# Mutating an antibody Fv against a bacterial YlxP-like protein

The target was a bacterial YlxP-like protein, possibly a single domain of it. The site combined a helical surface with neighbouring strand and loop residues.

Target sequence: MKNNTCIIGSLVFEIEIPDAFSLKEKRRVLNSLKTKIKNKFNVSISEIGEKDIWNRSVLAVVTVSDSRNFVDEILQKVVNFFENFAYINILSIREEIL

Starting Fv: VH: QVQLVQSGAEVKKPGSSVKVSCKASGYSISEYRMHWVRQAPGQGLEWIGYIGANAGKIEYNQKFKDKATITADESTNTAYMELSSLRSEDTAVYYCARLQIRGSYWGQGTLVTVSS VL: DIQMTQSPSTLSASVGDRVTITCSASSSVNFLHWYQQKPGKAPKLLIYTASNLASGVPARFSGSGSGTEFTLTISSLQPDDFATYYCHQYSSSRNTFGQGTKVEVK

Computed backbone of the complex, before any changes:
């Protein structure tokens, strides 16, 4: 007996951009990060907070699969990508798998 | 199935050097930082340093920057730590570890004994 | 450098006891991990980012705290829990372990 399994994984990053001194500079950093994340992983990514603060941002990343292990693996890889991305420091991470 | 397998125990004389290897399987060492941590007999854990992804940043604990040299070889998927000018107080178990915000993987440890 | 100080250094306890270990940092810490280590073994991650249970870790382990003060709690000590526990300040630049807390049989 089989159910249609839908596992949703999410990450909410609070970050700082220490070398951004304008919203234009912040936007350049965030657009680079978003483009690279979308090209490398099957995820949706959006800025959901601190939009008007030039050295901070809140970014949400979401993925879906029929496999909890695959979702967990993607979340781990996304966190690693953020951790190694130049120009940002991660201040906090909130994760959920539904 | 991430696994870190270290080279075997070493017995060394003061003043010599030793190079400890850490072979990774289940992932490419170019993707994650590799840390080194030591533990002297009966003592706590001490962080030595790391080498970053893609032959990136190398960071050392200041205590060890003149003692340890951390390197990696992507073609063999192996990290190395060399200790120079060994002294008896360098006797310890040395661990390699993949340390992350969400997790960690540790080698089995390599005992380095420095005896006069 | 951030200094990490654990309290107590040694704790005698019996099976079933509630065990609490604290870790104080000399300055604010964003990522605080807890490790368990048994003699002759590599450390094992218990708690990541102050309060998140690592995979395969029993629910009797929990972590709390933020900023400079952190706590590891074992709600009902089991025989397998006699070990040494370390807090670890994780960062991209410097990493610091606490001096350890040995939990031993009373």

All structures and binding effects described here were computed, and none was observed experimentally. Numbering runs sequentially along each chain instead of following an antibody scheme, and residues without a chain label belong to the target. Each round was compared with the parent sequence, the best design up to that point.

## The helical face and its margins

Round 1 introduced heavy-chain E31L+Y32R+Y105H. In CDR-H1, heavy-chain E31 had made a backbone hydrogen bond to N80 and heavy-chain Y32 had packed against it, while heavy-chain Y105 grazed Q76. Predicted affinity fell. The leucine and arginine lay by N84 and the histidine made no steady contact, so losing hold of N80 may have contributed.

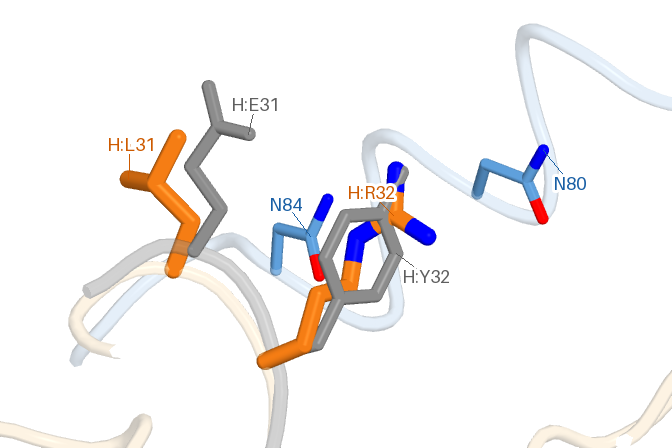
Heavy-chain Y32R and E31L near N80 and N84, with the old binder laid onto the new pose, old side chains gray, new ones orange and target residues blue. Each close-up shows one of several predicted models, with close polar atoms joined by dashes; some don't hold up in repeat predictions, and the text doesn't count them.

Round 2 paired heavy-chain Y32R with light-chain Y90W, replacing the tyrosine on N80 and a CDR-L3 tyrosine that packed against and hydrogen-bonded to E83. The pair was predicted to be severely damaging. No reliable pose emerged, leaving the cause uncertain.

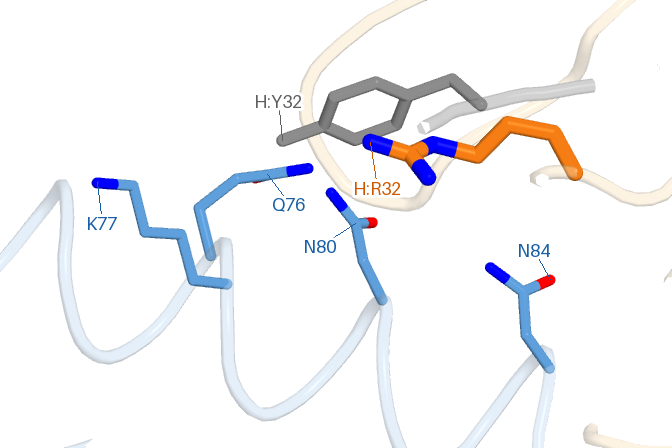
Heavy-chain Y32R with target Q76, K77, N80 and N84.

In round 3, heavy-chain A53Y and light-chain N30E altered residues that only brushed the target, at N84 and at I90 and L91 respectively. They were predicted to be tolerated, without gain, and the parent sequence stayed. The tyrosine found no steady partner and the glutamate packed against S92. In a shifted pose, new hydrogen bonds to N80 and N84 perhaps offset lost contacts with D72, Q76 and E95.

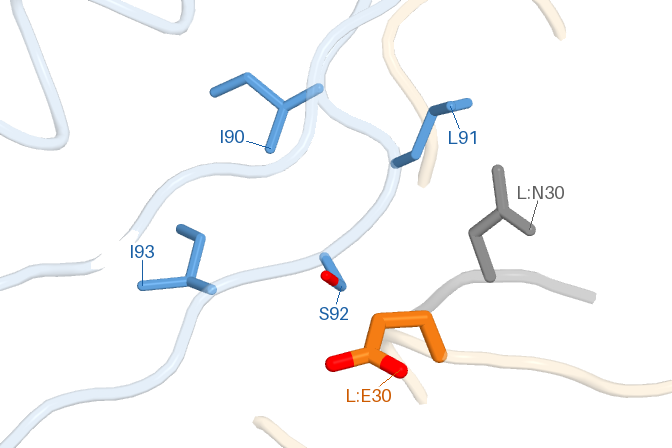
Light-chain N30E beside target I90, L91, S92 and I93.

## CDR-H3 and the adjacent light chain

Round 4 combined heavy-chain I101L with light-chain Y48P+Y90L. The isoleucine had packed against V79, E83 and I93, and the tyrosines had hydrogen-bonded to E95 and E83 respectively. The modelled interface deteriorated. The pose moved, heavy-chain L101 engaged only E83, and neither light-chain replacement made steady contact, plausibly because neither side chain could hydrogen-bond to a carboxylate.

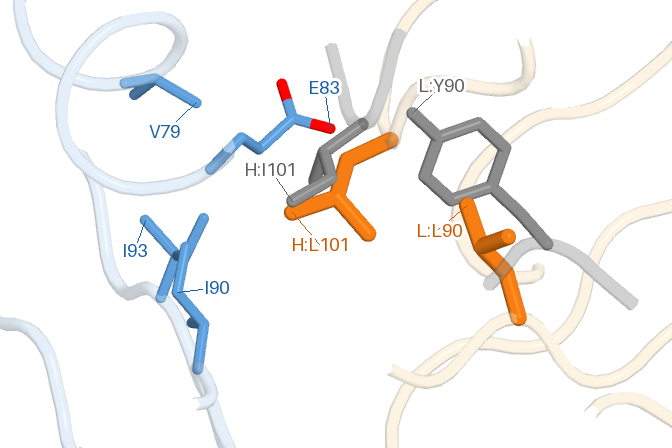
Heavy-chain I101L and light-chain Y90L with target V79, E83, I90 and I93.

Round 5 tested heavy-chain R102N with light-chain F31Y+Y90W. The arginine had formed salt bridges with D72 and E95 and packed against Q76 and V79; the phenylalanine had rested on I90, and the tyrosine on E83. Predicted affinity fell sharply. The complex could not be placed with confidence, although asparagine was probably too short to cover the arginine's patch.

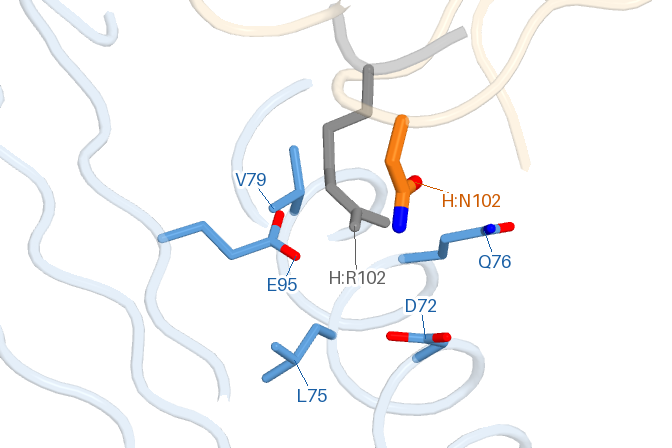
Heavy-chain R102N with target D72, L75, Q76, V79 and E95.

Round 6 introduced heavy-chain E31D+R102Y, changing the residue bonded to N80 and the arginine bridging D72 and E95. The modelled interface improved, and this became the parent sequence. The tyrosine packed against Q76 and V79 and hydrogen-bonded to E95, while the aspartate merely grazed N84. Heavy-chain R33 and Q100 gained hydrogen bonds to N84 and N80 respectively, and light-chain Y48 lost its bond to E95. A ring with a polar tip apparently suited this mixed surface even without salt bridges, though neither mutation was tested alone.

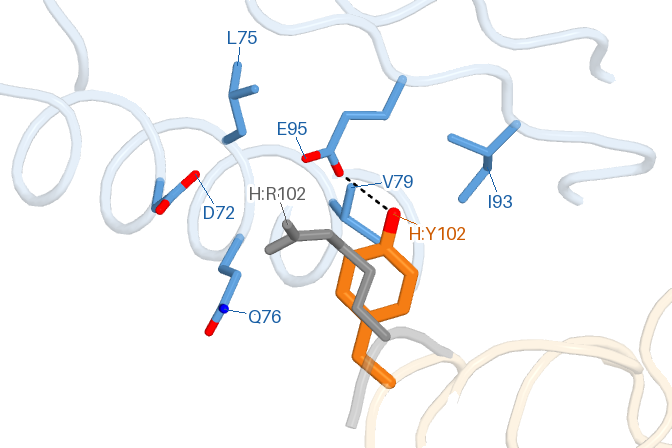
Heavy-chain R102Y with target D72, L75, Q76, V79, I93 and E95.

In round 7, light-chain F31Y+Y90N replaced the ring now lying along I90, L91, S92 and I93 and the tyrosine bonded to E83. Predicted affinity dropped steeply. Without a dependable pose, the loss could not be traced to either mutation.

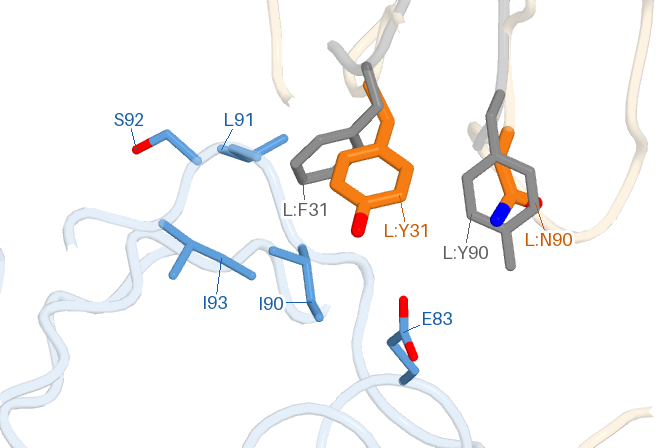
Light-chain F31Y and Y90N with target E83 and I90 through I93.

## Around E83 and N84

Round 8 made heavy-chain R33F+L99Y+Y102W. The arginine had hydrogen-bonded to the E83 backbone and to N84, the leucine had skimmed E83, and the tyrosine had engaged Q76, V79 and E95. The modelled interface deteriorated greatly. No trustworthy pose was obtained, so crowding by the new rings remained only a possibility.

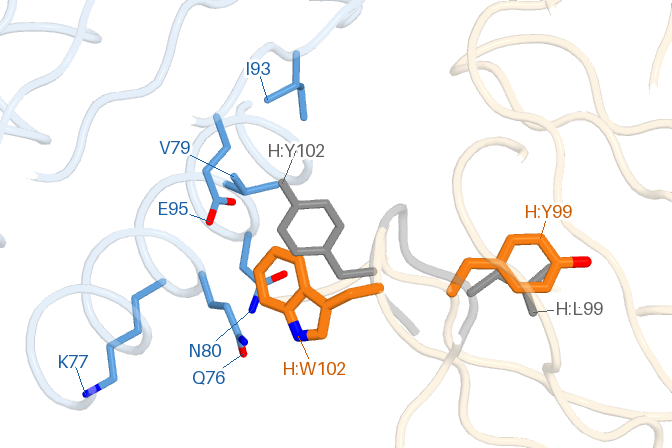
Heavy-chain Y102W and L99Y laid onto the earlier design's pose, with target Q76, K77, V79, N80, I93 and E95.

Round 9 combined heavy-chain R33K+L99Q with light-chain Y90H, at three positions that all bordered E83. The set was predicted to be damaging. The lysine kept the backbone bond to N84 but lost the bond to E83, and the glutamine remained marginal. The histidine hydrogen-bonded to E83 without packing against it, suggesting that the bond alone could not replace tyrosine.

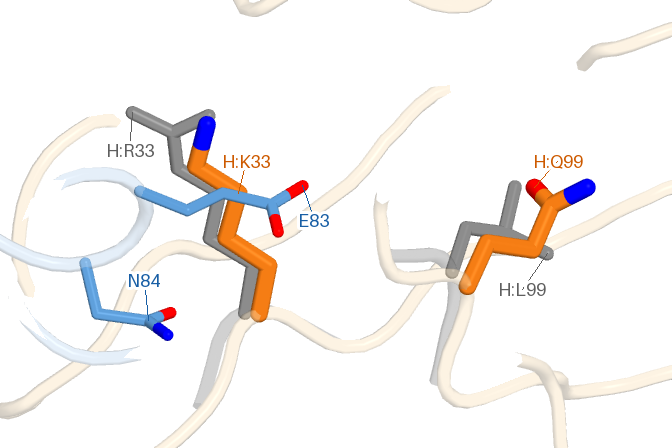
Heavy-chain R33K and L99Q near target E83 and N84.

Round 10 tested heavy-chain S30T+R33K+G52L, of which only the arginine had steadily contacted the target, at E83 and N84. Predicted affinity rose, and all three mutations were carried forward. The lysine preserved both hydrogen bonds, the threonine stayed clear, and the CDR-H2 leucine packed against N84 and A86. Filling space left empty by glycine was a plausible source of the gain.

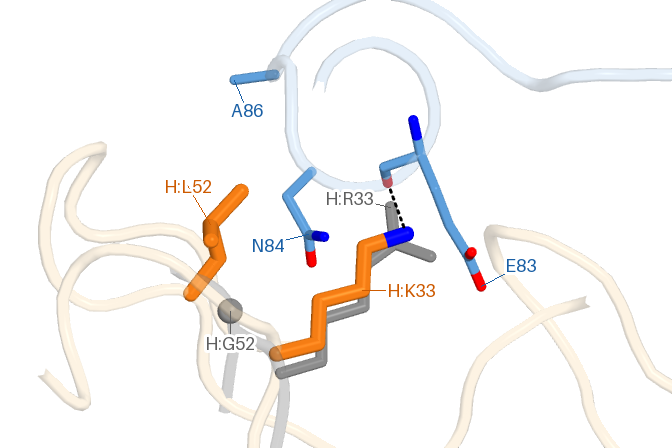
Heavy-chain R33K and G52L with target E83, N84 and A86.

Round 11 joined heavy-chain Y32R to light-chain F31W+Y48Q. The heavy-chain tyrosine had packed against N80 and N84 and the phenylalanine against I90 through I93, whereas the light-chain tyrosine no longer had a steady partner. The combination was predicted to be advantageous and became the parent sequence. The arginine packed against N84, while the tryptophan and glutamine only grazed I93 and Q76. In the shifted pose, heavy-chain K33 formed a salt bridge with E83 and heavy-chain A55 took over A86 from the leucine. The benefit may have come from this repositioning; heavy-chain Y32R had fared poorly in other company.

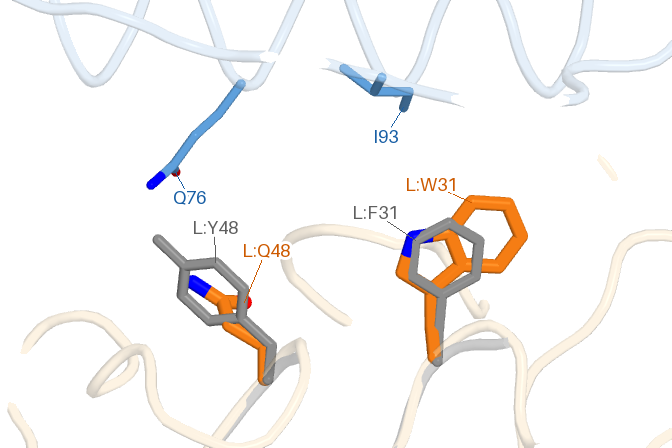
Light-chain F31W and Y48Q near target Q76 and I93, with the old binder laid onto the new pose.

## CDR-L3 and the heavy-chain loops

Round 12 introduced heavy-chain R32Y+I101T with light-chain Y90L. The arginine had lain on N84, the isoleucine on V79 and E83 with a backbone bond to N80, and the tyrosine on E83. The modelled interface deteriorated markedly. The new tyrosine retained N84 and the threonine added hydrogen bonds to E83, but the leucine hardly reached E83 and the heavy-chain K33 salt bridge disappeared. The extra bonds apparently could not replace the lost packing and charge pairing.

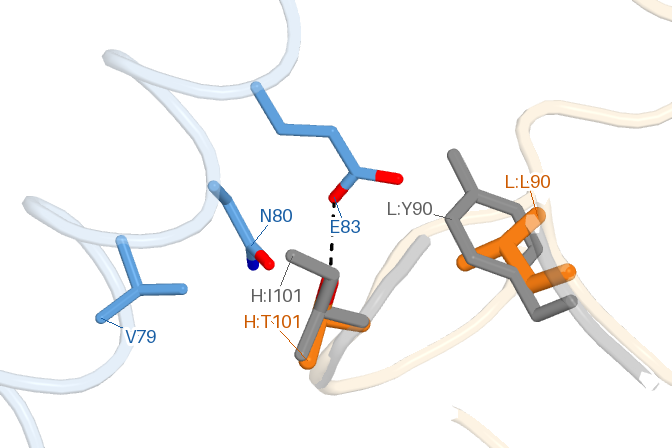
Heavy-chain I101T and light-chain Y90L with target V79, N80 and E83.

Round 13 repeated heavy-chain R32Y and light-chain Y90L, at the contacts with N84 and E83, adding heavy-chain I58T at a position without steady contact. Predicted affinity fell, though less steeply. The threonine stayed clear, E83 was again scarcely touched by the leucine, and the salt bridge was lost. The milder decline suggested that heavy-chain I101T had carried a cost of its own.

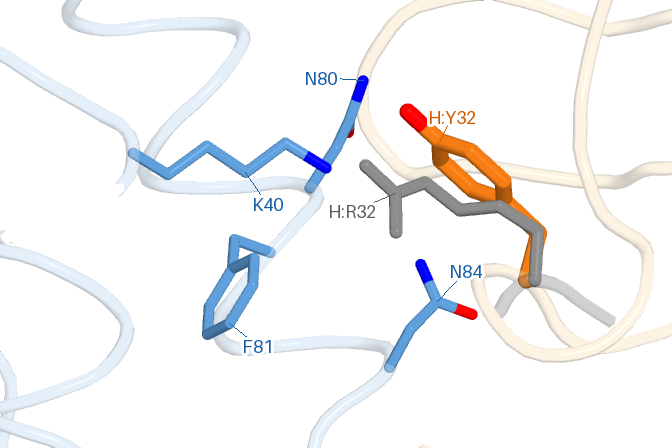
Heavy-chain R32Y with target K40, N80, F81 and N84.

Round 14 combined heavy-chain R32Y+A53L with light-chain Y90I, altering the same two contacts and an unengaged alanine. This was predicted to be damaging. The tyrosine packed against N84, but neither aliphatic replacement held the target. No salt bridge loss appeared this time, pointing to the missing tyrosine on E83 as a likely cause.

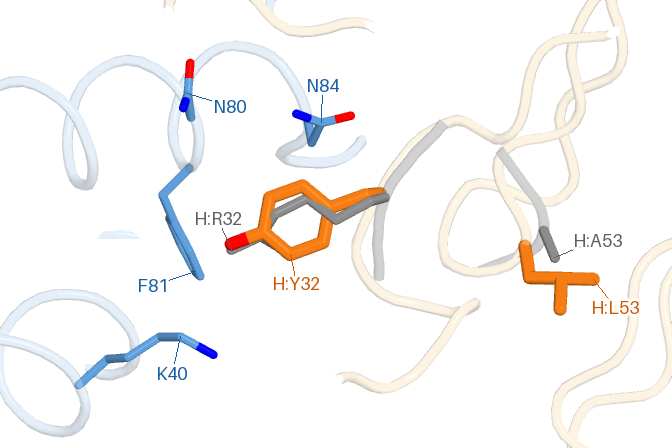
Heavy-chain R32Y and A53L, shown with target K40, N80, F81 and N84.

In round 15, heavy-chain R32I+Q100F and light-chain Y90W replaced residues packed against N84, N80 and E83 respectively. Predicted affinity fell substantially. The isoleucine only skimmed N84, yet the phenylalanine kept N80 and the tryptophan both packed against and hydrogen-bonded to E83. These contacts did not explain so large a decline.

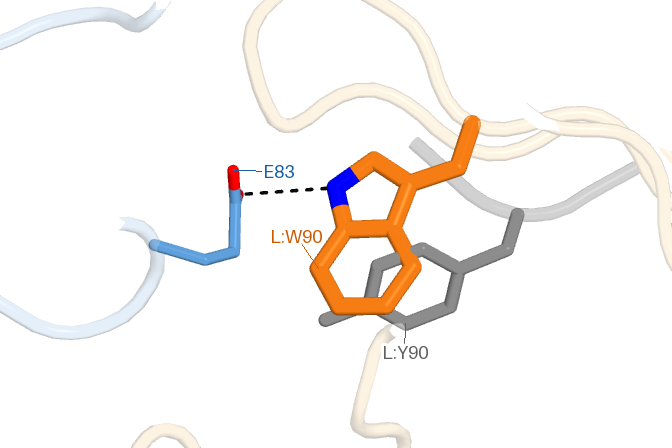
Light-chain Y90W beside target E83.

## The flanks of the site

Round 16 tested heavy-chain L52Q+Y102N with light-chain W31F. The leucine and tryptophan had grazed N84 and I93, while the tyrosine had packed against Q76 and V79 and made a backbone bond to N80. The set was predicted to be strongly damaging. The pose shifted and the phenylalanine regained I90 through I93, but the glutamine made only glancing contacts, the asparagine scarcely reached V79, and heavy-chain K33 released E83 and N84. Strand packing seemingly could not compensate for a weakened hold on the helix.

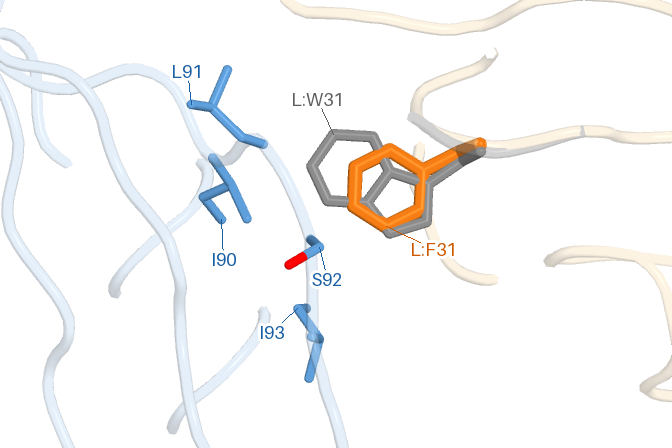
Light-chain W31F along target I90 through I93, with the old binder laid onto the new pose.

Round 17 combined heavy-chain L52F+Y102R with light-chain S92Y, changing slight contacts with N84 and E83 as well as the tyrosine on Q76 and V79. The modelled interface deteriorated sharply. The phenylalanine packed against N84 and A86, the arginine kept Q76 and V79 while bridging to E95, and the new tyrosine reached N89 and L91. However, heavy-chain K33 again lost E83 and N84, and heavy-chain Q100 left N80, suggesting that peripheral gains came at the centre's expense.

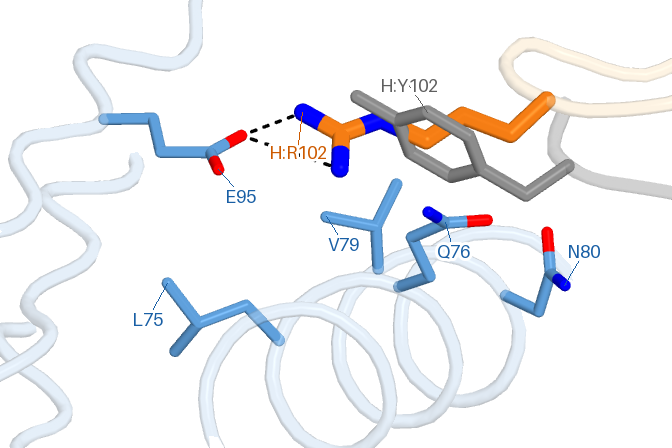
Heavy-chain Y102R with target L75, Q76, V79, N80 and E95.

## The interface as a whole

The best design was that of round 11, carrying heavy-chain S30T+E31D+Y32R+R33K+G52L+R102Y and light-chain F31W+Y48Q. Its interface was modelled with confidence, and its predicted affinity was far above that of the starting Fv.

Final Fv: VH: QVQLVQSGAEVKKPGSSVKVSCKASGYSITDRKMHWVRQAPGQGLEWIGYILANAGKIEYNQKFKDKATITADESTNTAYMELSSLRSEDTAVYYCARLQIYGSYWGQGTLVTVSS VL: DIQMTQSPSTLSASVGDRVTITCSASSSVNWLHWYQQKPGKAPKLLIQTASNLASGVPARFSGSGSGTEFTLTISSLQPDDFATYYCHQYSSSRNTFGQGTKVEVK

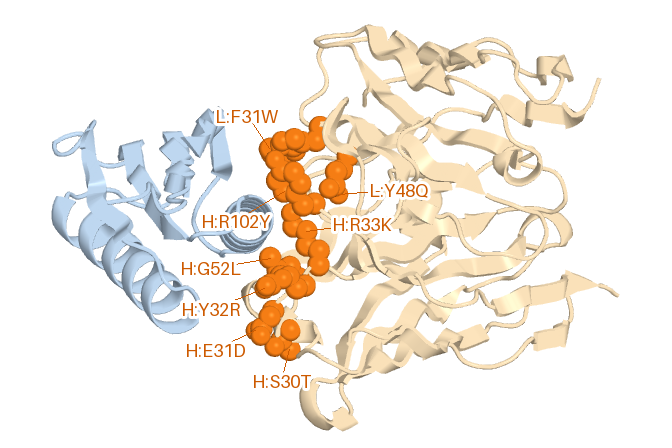
The final complex, with the target pale blue, the binder pale orange and side chains that differ from the start as orange spheres.

The predictions favored a binder centred on the helix from Q76 to N84. E83 was best met by a lysine at heavy-chain 33 for charge pairing and a tyrosine at light-chain 90 for packing and hydrogen bonding. V79 suited the nonpolar isoleucine at heavy-chain 101 and, together with Q76, the tyrosine ring at heavy-chain 102. Polar side chains, heavy-chain Q100 and R32, lay against N80 and N84, and the small heavy-chain A55 covered A86.

The predictions disfavored shortening heavy-chain 102 to asparagine, and pursuing strand contacts or an E95 salt bridge at the cost of E83 and N84. Every variant that replaced light-chain Y90 had lower predicted affinity. Because mutations always came in combination, these preferences remained inferences about individual positions.